Student: The target is the bacterial small ribosomal subunit protein uS5.

Target sequence: MKPALKRLIYDYHVERSECADLEERTVMIKRVAKVVKGGRRFGFTALVIAGDGQGHVGFGLGHAVEVPAAIKKGAELAKRQLVKIPMHGTTVPHEIWAKHGATKVMIKPAKPGTGIIANAALRAIAELAGIKDIRTKCLGARSAQNMVRAMFLGLLSMETPQSVLEKRGLTEDKLDYKPF

Starting minibinder: HEEEEEIKRQIRSLTPRLVDLYQYMEDNGSTEADRAELKALLKQTKQLLEKMRAMTGSDNEDINKLFRMVEAMELFLADAEEEEEEERRRRRR

Computed backbone of the complex, before any changes:
């Protein structure tokens, strides 16, 4: 995982106890082989998104011999690695491009009523985060892992009026901000 | 009991084949034949899971997680079909 993304996840981390009821959604399963003494061992990896619909969302990769256990582990990791994403009303603060591996994701705010324009993996993130209106586009390789990581990198790299005020030591009344 | 164990065995037998096809399609793109095969495997798997749910109740967490896997693959399949429809429209211009 890209070091910049790891830092952002650490910086924006929220405790599960601070979140509303969490929902989870599996976005990818793959079969994996591990070479060990005595031959190959097979298992599954599951990518799970978790969120409370109130701006808190996370993802996790679980590995186990059977699919249900892989999903359980992925869900547990996602719920321990929740982050607060920047939001503005029903959408995101501004447009951004983010890249992870060979995957590039564009994220754009949208007016109320637009809905979520995203493929299934990115839609899961938006819905579980509580974003109602957003436009996305994916370029390059379309692996679910890279798409999810690129989406989180983009969302966590956005600036809000509050984050700008904190960086500049300003009060809110000195910031002229209109996201649309 | 014995019927339940047979259904579990069938699900365990189908799961690697289902996941391998899904992963192949994600990595390499898909033909209409690939999508039809995935759809058939998903239907078969879903029918077995519904039988298990009827026998063990709706609170079986392992069965519920397998339904989540099926749902993820159904959404992937819908994305793949939408991309083909967009390509067909582009060719008819």

Tutor: All structures and outcomes here are model predictions, not experimental measurements.

Student: What happens in the first step, with the binder mutations Q23E and A72L?

Tutor: The pair is predicted to be very harmful. Originally, Q23 in binder helix 1 lies against target K30 and hydrogen-bonds to the backbone of target R31, while A72 in helix 3 touches target V27. The mutant cannot be placed reliably on the target, so its contacts cannot tell us which mutation is responsible. The starting design stays.

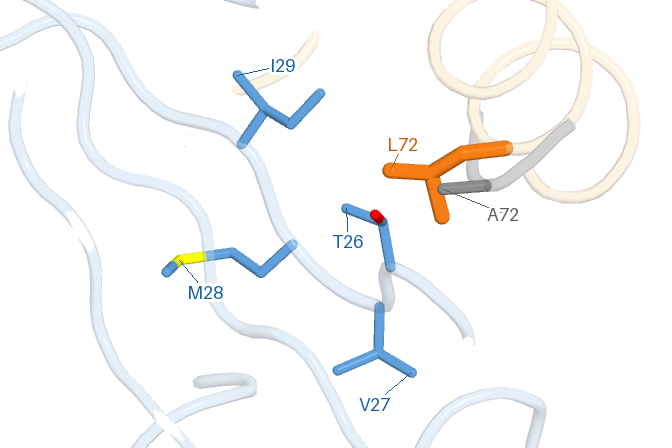
Binder mutation A72L, with the old side chain in gray, the new one in orange, and target T26, V27, M28 and I29 in blue. Only one of the repeated predictions is pictured each time, with dashes for its possible hydrogen bonds; the description keeps to bonds found in a majority of the models.

Student: What about A72M alone?

Tutor: It is predicted to improve binding greatly. Where alanine reaches only V27, methionine lies along the target strand at T26, V27, M28 and I29. Its long, flexible, nonpolar side chain probably covers surface that alanine leaves open. This becomes the best design so far.

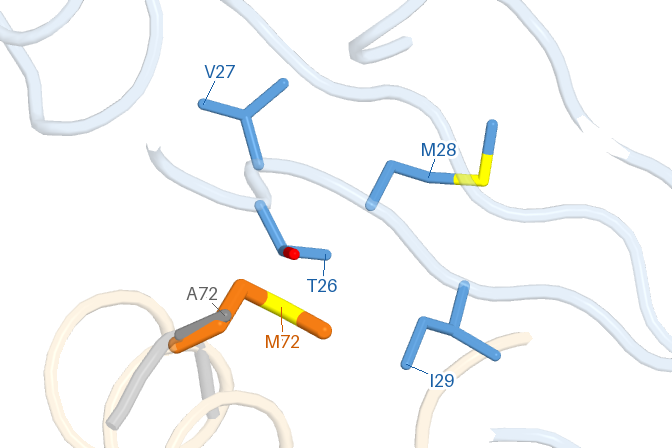
A72M beside target T26, V27, M28 and I29.

Student: And adding E83Q?

Tutor: That is predicted to be harmless, but brings no gain and is not kept. Binder E83 forms a salt bridge with target R142, which glutamine only grazes. Binder E26 and L75 also lose their contacts with target A144 and A120, respectively, suggesting that these interactions contribute little.

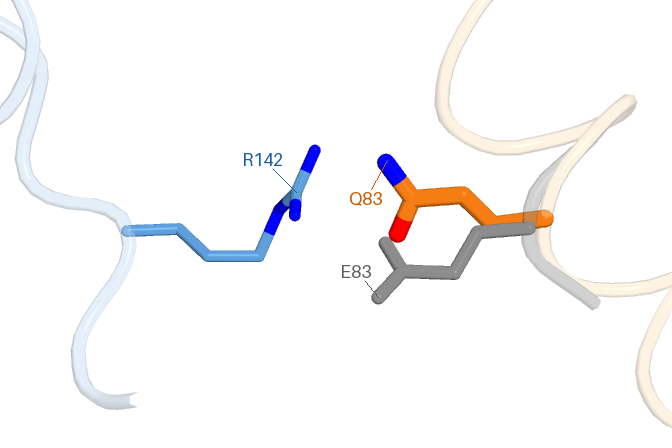
E83Q near target R142.

Student: How do Y22N and M72L fare together?

Tutor: They are predicted to destabilize the complex severely, and both are dropped. Binder Y22 rests on target I29, whereas asparagine finds no lasting partner. Leucine at 72 keeps target V27 and M28 but loses T26 and I29. Shorter side chains plausibly cover the strand less well, though contacts also shift elsewhere and neither mutation can be singled out.

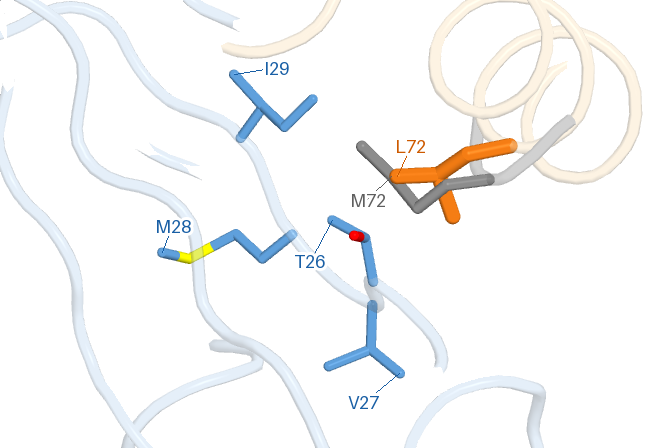
M72L beside target T26, V27, M28 and I29.

Student: What do R12S and Y22F do?

Tutor: This variant is expected to be a weaker binder and is set aside. Serine gives up the salt bridge from binder R12 to target E66. Phenylalanine, lacking tyrosine's hydroxyl, touches target M28 instead of I29. Either change could account for the decline.

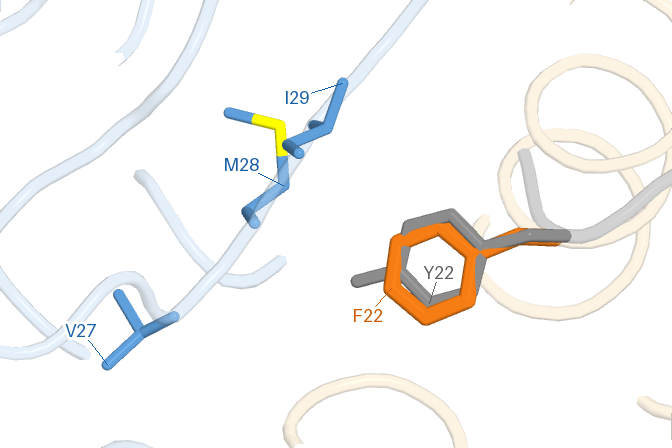
Y22F near target V27, M28 and I29.

Student: What comes of K65L?

Tutor: It is predicted to stabilize the complex substantially and joins A72M in the best design so far. In helix 3, both lysine and leucine contact P68, I71 and K72 on a target helix. Leucine likely suits the nonpolar proline and isoleucine better, and it removes a positive charge beside K72. Binder E61 now also settles against that target lysine and forms a salt bridge.

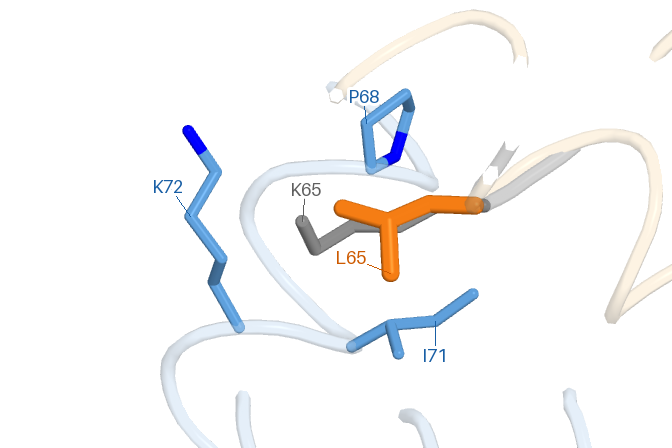
K65L beside target P68, I71 and K72.

Student: How about T15D with D20S?

Tutor: Together they are predicted to impair binding sharply, so neither stays. Binder T15 lies against target F44, while aspartate contacts target V67 instead, bringing a charge to nonpolar surface. Serine at 20 loses the salt bridge to target R31. Both changes look costly, but their shares are unknown.

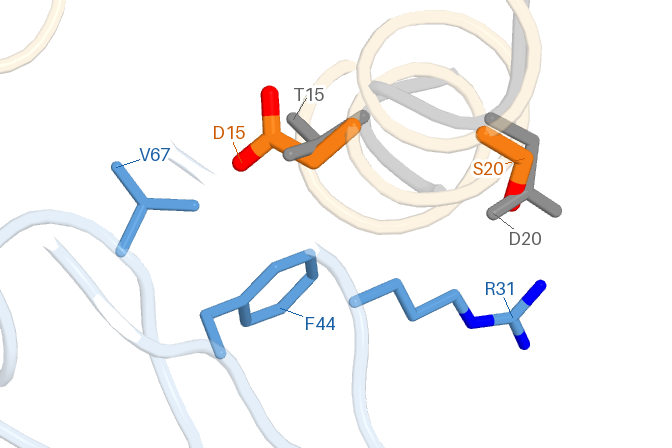
T15D and D20S with target R31, F44 and V67.

Student: What does Q23H do?

Tutor: It is predicted to be harmful, and glutamine remains. Histidine still touches target K30 but loses the hydrogen bond to the R31 backbone, perhaps because its ring cannot match the reach of glutamine's amide. In helix 3, binder D79 also loses target N119 and A120, and binder E83 loses its salt bridge.

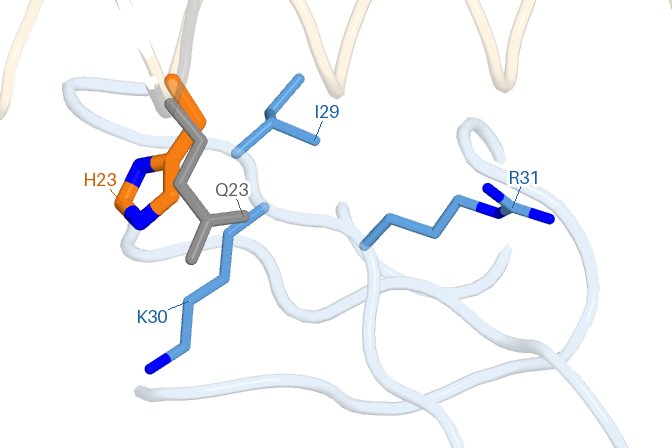
Q23H near target I29, K30 and R31.

Student: And the step with P16V and A78V?

Tutor: This pair is predicted to be helpful, and both enter the best design so far. Valine at 16 touches target R31, as proline does, and neither residue at 78 has a lasting target contact, so the contacts don't explain the gain. Removing proline may make helix 1 more regular, but that mutation is not tested alone.

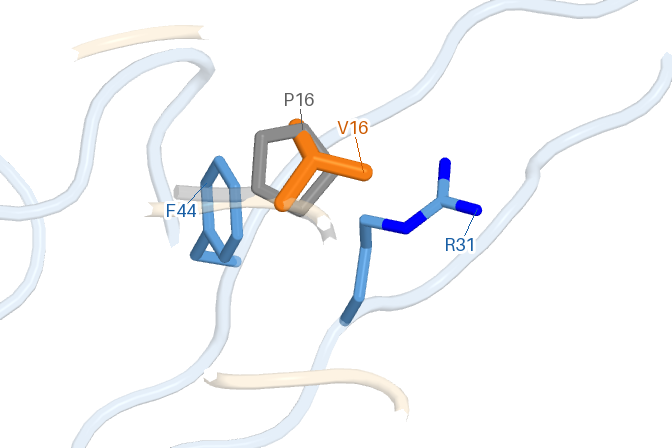
P16V near target R31 and F44.

Student: What is the effect of R68Q?

Tutor: Predicted binding is essentially unchanged. Binder R68 trades its salt bridge with target E24 for a glutamine hydrogen bond to target T26. Either one polar contact replaces the other or neither matters much. Arginine stays.

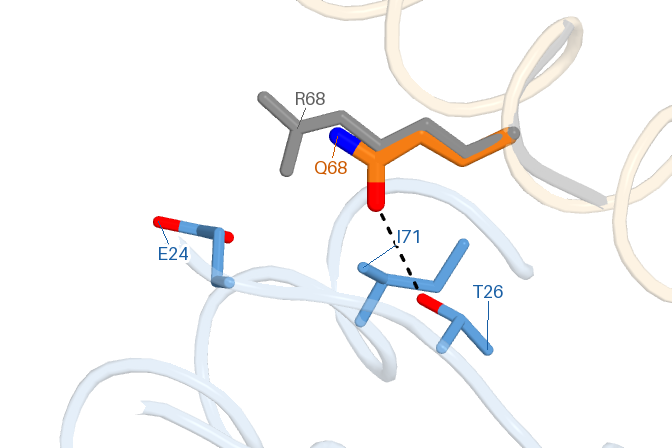
R68Q with target E24, T26 and I71.

Student: What about D20Y plus E61F?

Tutor: They are predicted to destabilize the complex and are discarded. Tyrosine at 20 loses the salt bridge to target R31 and finds no steady replacement. Phenylalanine at 61 still leans on target K72 but cannot pair with its charge. These basic target residues seem to prefer acidic partners, though the two losses cannot be separated.

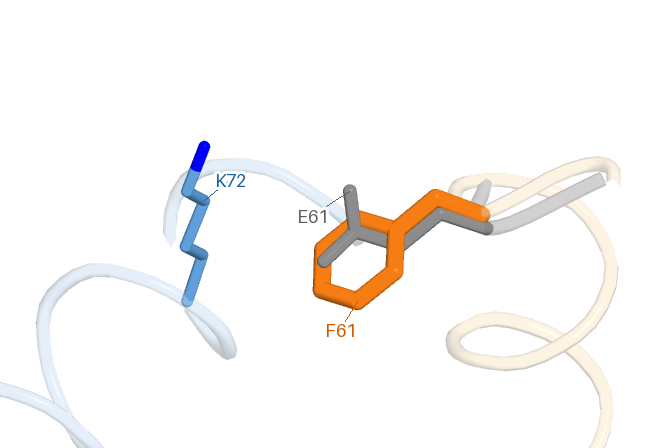
E61F beside target K72.

Student: How does R68A turn out?

Tutor: It is predicted to be harmless, with no advantage to carry forward. Alanine has no persistent contact with the target, which suggests that the salt bridge to target E24 is dispensable.

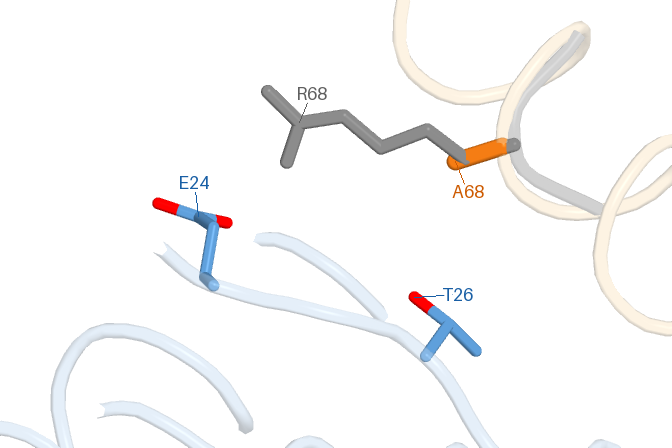
R68A near target E24 and T26.

Student: And R12K combined with R68A?

Tutor: The result is expected to bind about as well as the best design so far, which stays in place. Lysine preserves the salt bridge to target E66, so either positive residue appears to serve at 12. Alanine at 68 again gives up target E24 and only brushes T26.

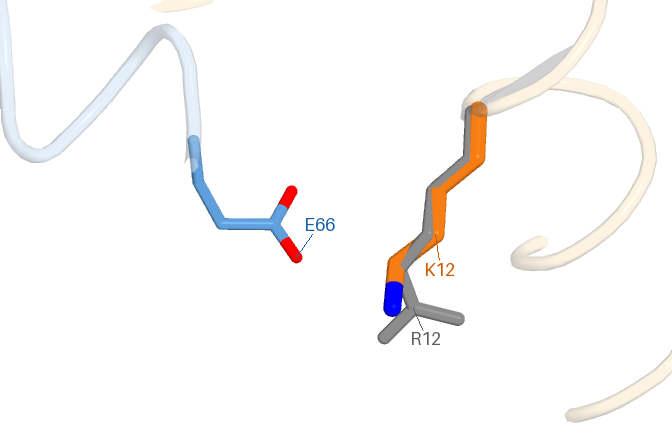
R12K beside target E66.

Student: What happens with Q10L?

Tutor: It is predicted to be neutral and is not adopted. Neither glutamine nor leucine at this helix 1 position engages the target consistently, which fits the lack of effect.

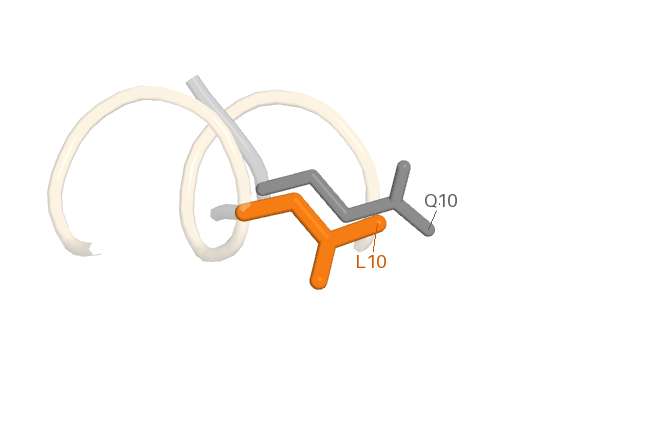
Q10L, with no target residue close enough to be drawn.

Student: How about V19A and L65E?

Tutor: A much weaker binder is expected, so both are rejected. Binder V19 nestles among target I29, K30, R31 and F44, while alanine reaches only F44. Glutamate at 65 still touches target P68 and I71, but puts a negative charge near target E24, whose bridge to binder R68 disappears. Lost packing and charge repulsion may both contribute.

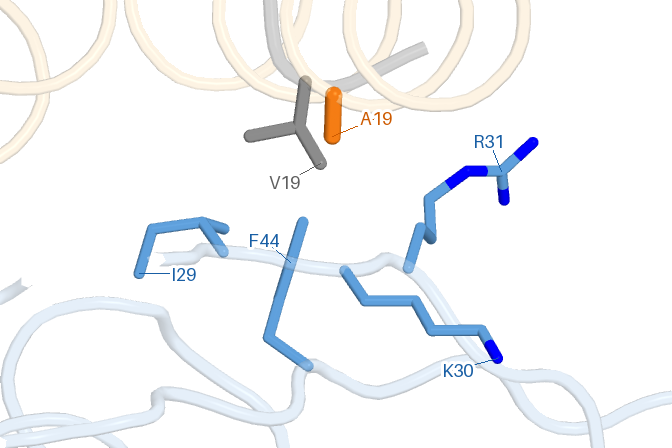
V19A with target I29, K30, R31 and F44.

Student: What does R68P do?

Tutor: It is predicted to impair binding and is not kept. Proline loses the bridge to target E24 and scarcely reaches T26, while binder L65 loses target I71. Since glutamine and alanine give up the same bridge harmlessly, the likelier cause is proline distorting helix 3.

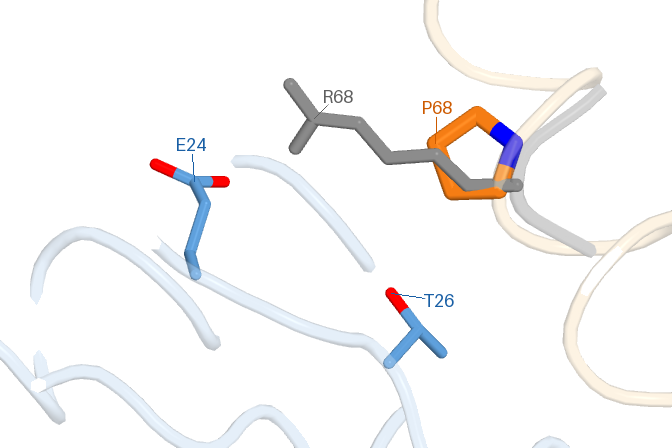
R68P near target E24 and T26.

Student: Which design is best overall?

Tutor: The one carrying A72M, K65L, P16V and A78V, which is expected to be a far stronger binder than the start and has a confidently predicted interface.

Final sequence: HEEEEEIKRQIRSLTVRLVDLYQYMEDNGSTEADRAELKALLKQTKQLLEKMRAMTGSDNEDINLLFRMVEMMELFLVDAEEEEEEERRRRRR

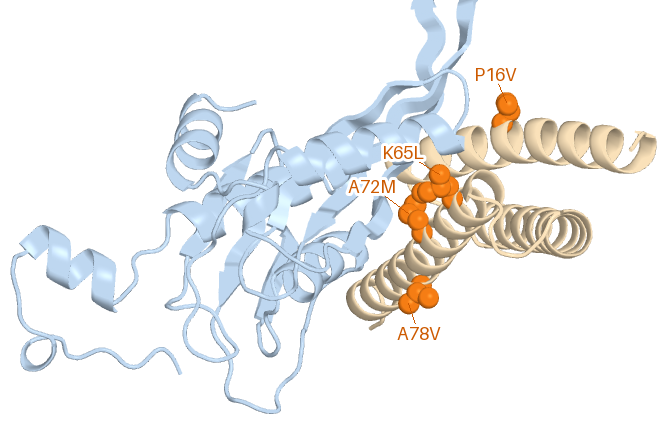
The final complex, with the target in pale blue, the binder in pale orange, and side chains that differ from the start as orange spheres.

Student: What does this target want from a binder?

Tutor: The predictions favor a nonpolar core supplied by helices 1 and 3. The clearest evidence is for a long, flexible methionine at 72 along target T26 to I29, and leucine at 65 against target P68 and I71. Binder V19 and T15 cover target F44, though they are only changed alongside other positions. Binder L66 and M69 sit on target V67 and are untested.

Around that core, the predictions favor glutamine at 23 for its hydrogen bond to the target backbone. Paired mutations also point to tyrosine at 22, acidic residues at 20 and 61 facing target R31 and K72, and a positive residue at 12 facing target E66. The salt bridges from binder 68 and 83 appear optional. The changes to avoid are shrinking core side chains, putting charge against nonpolar patches or near like charges, and introducing proline within the contacting helices.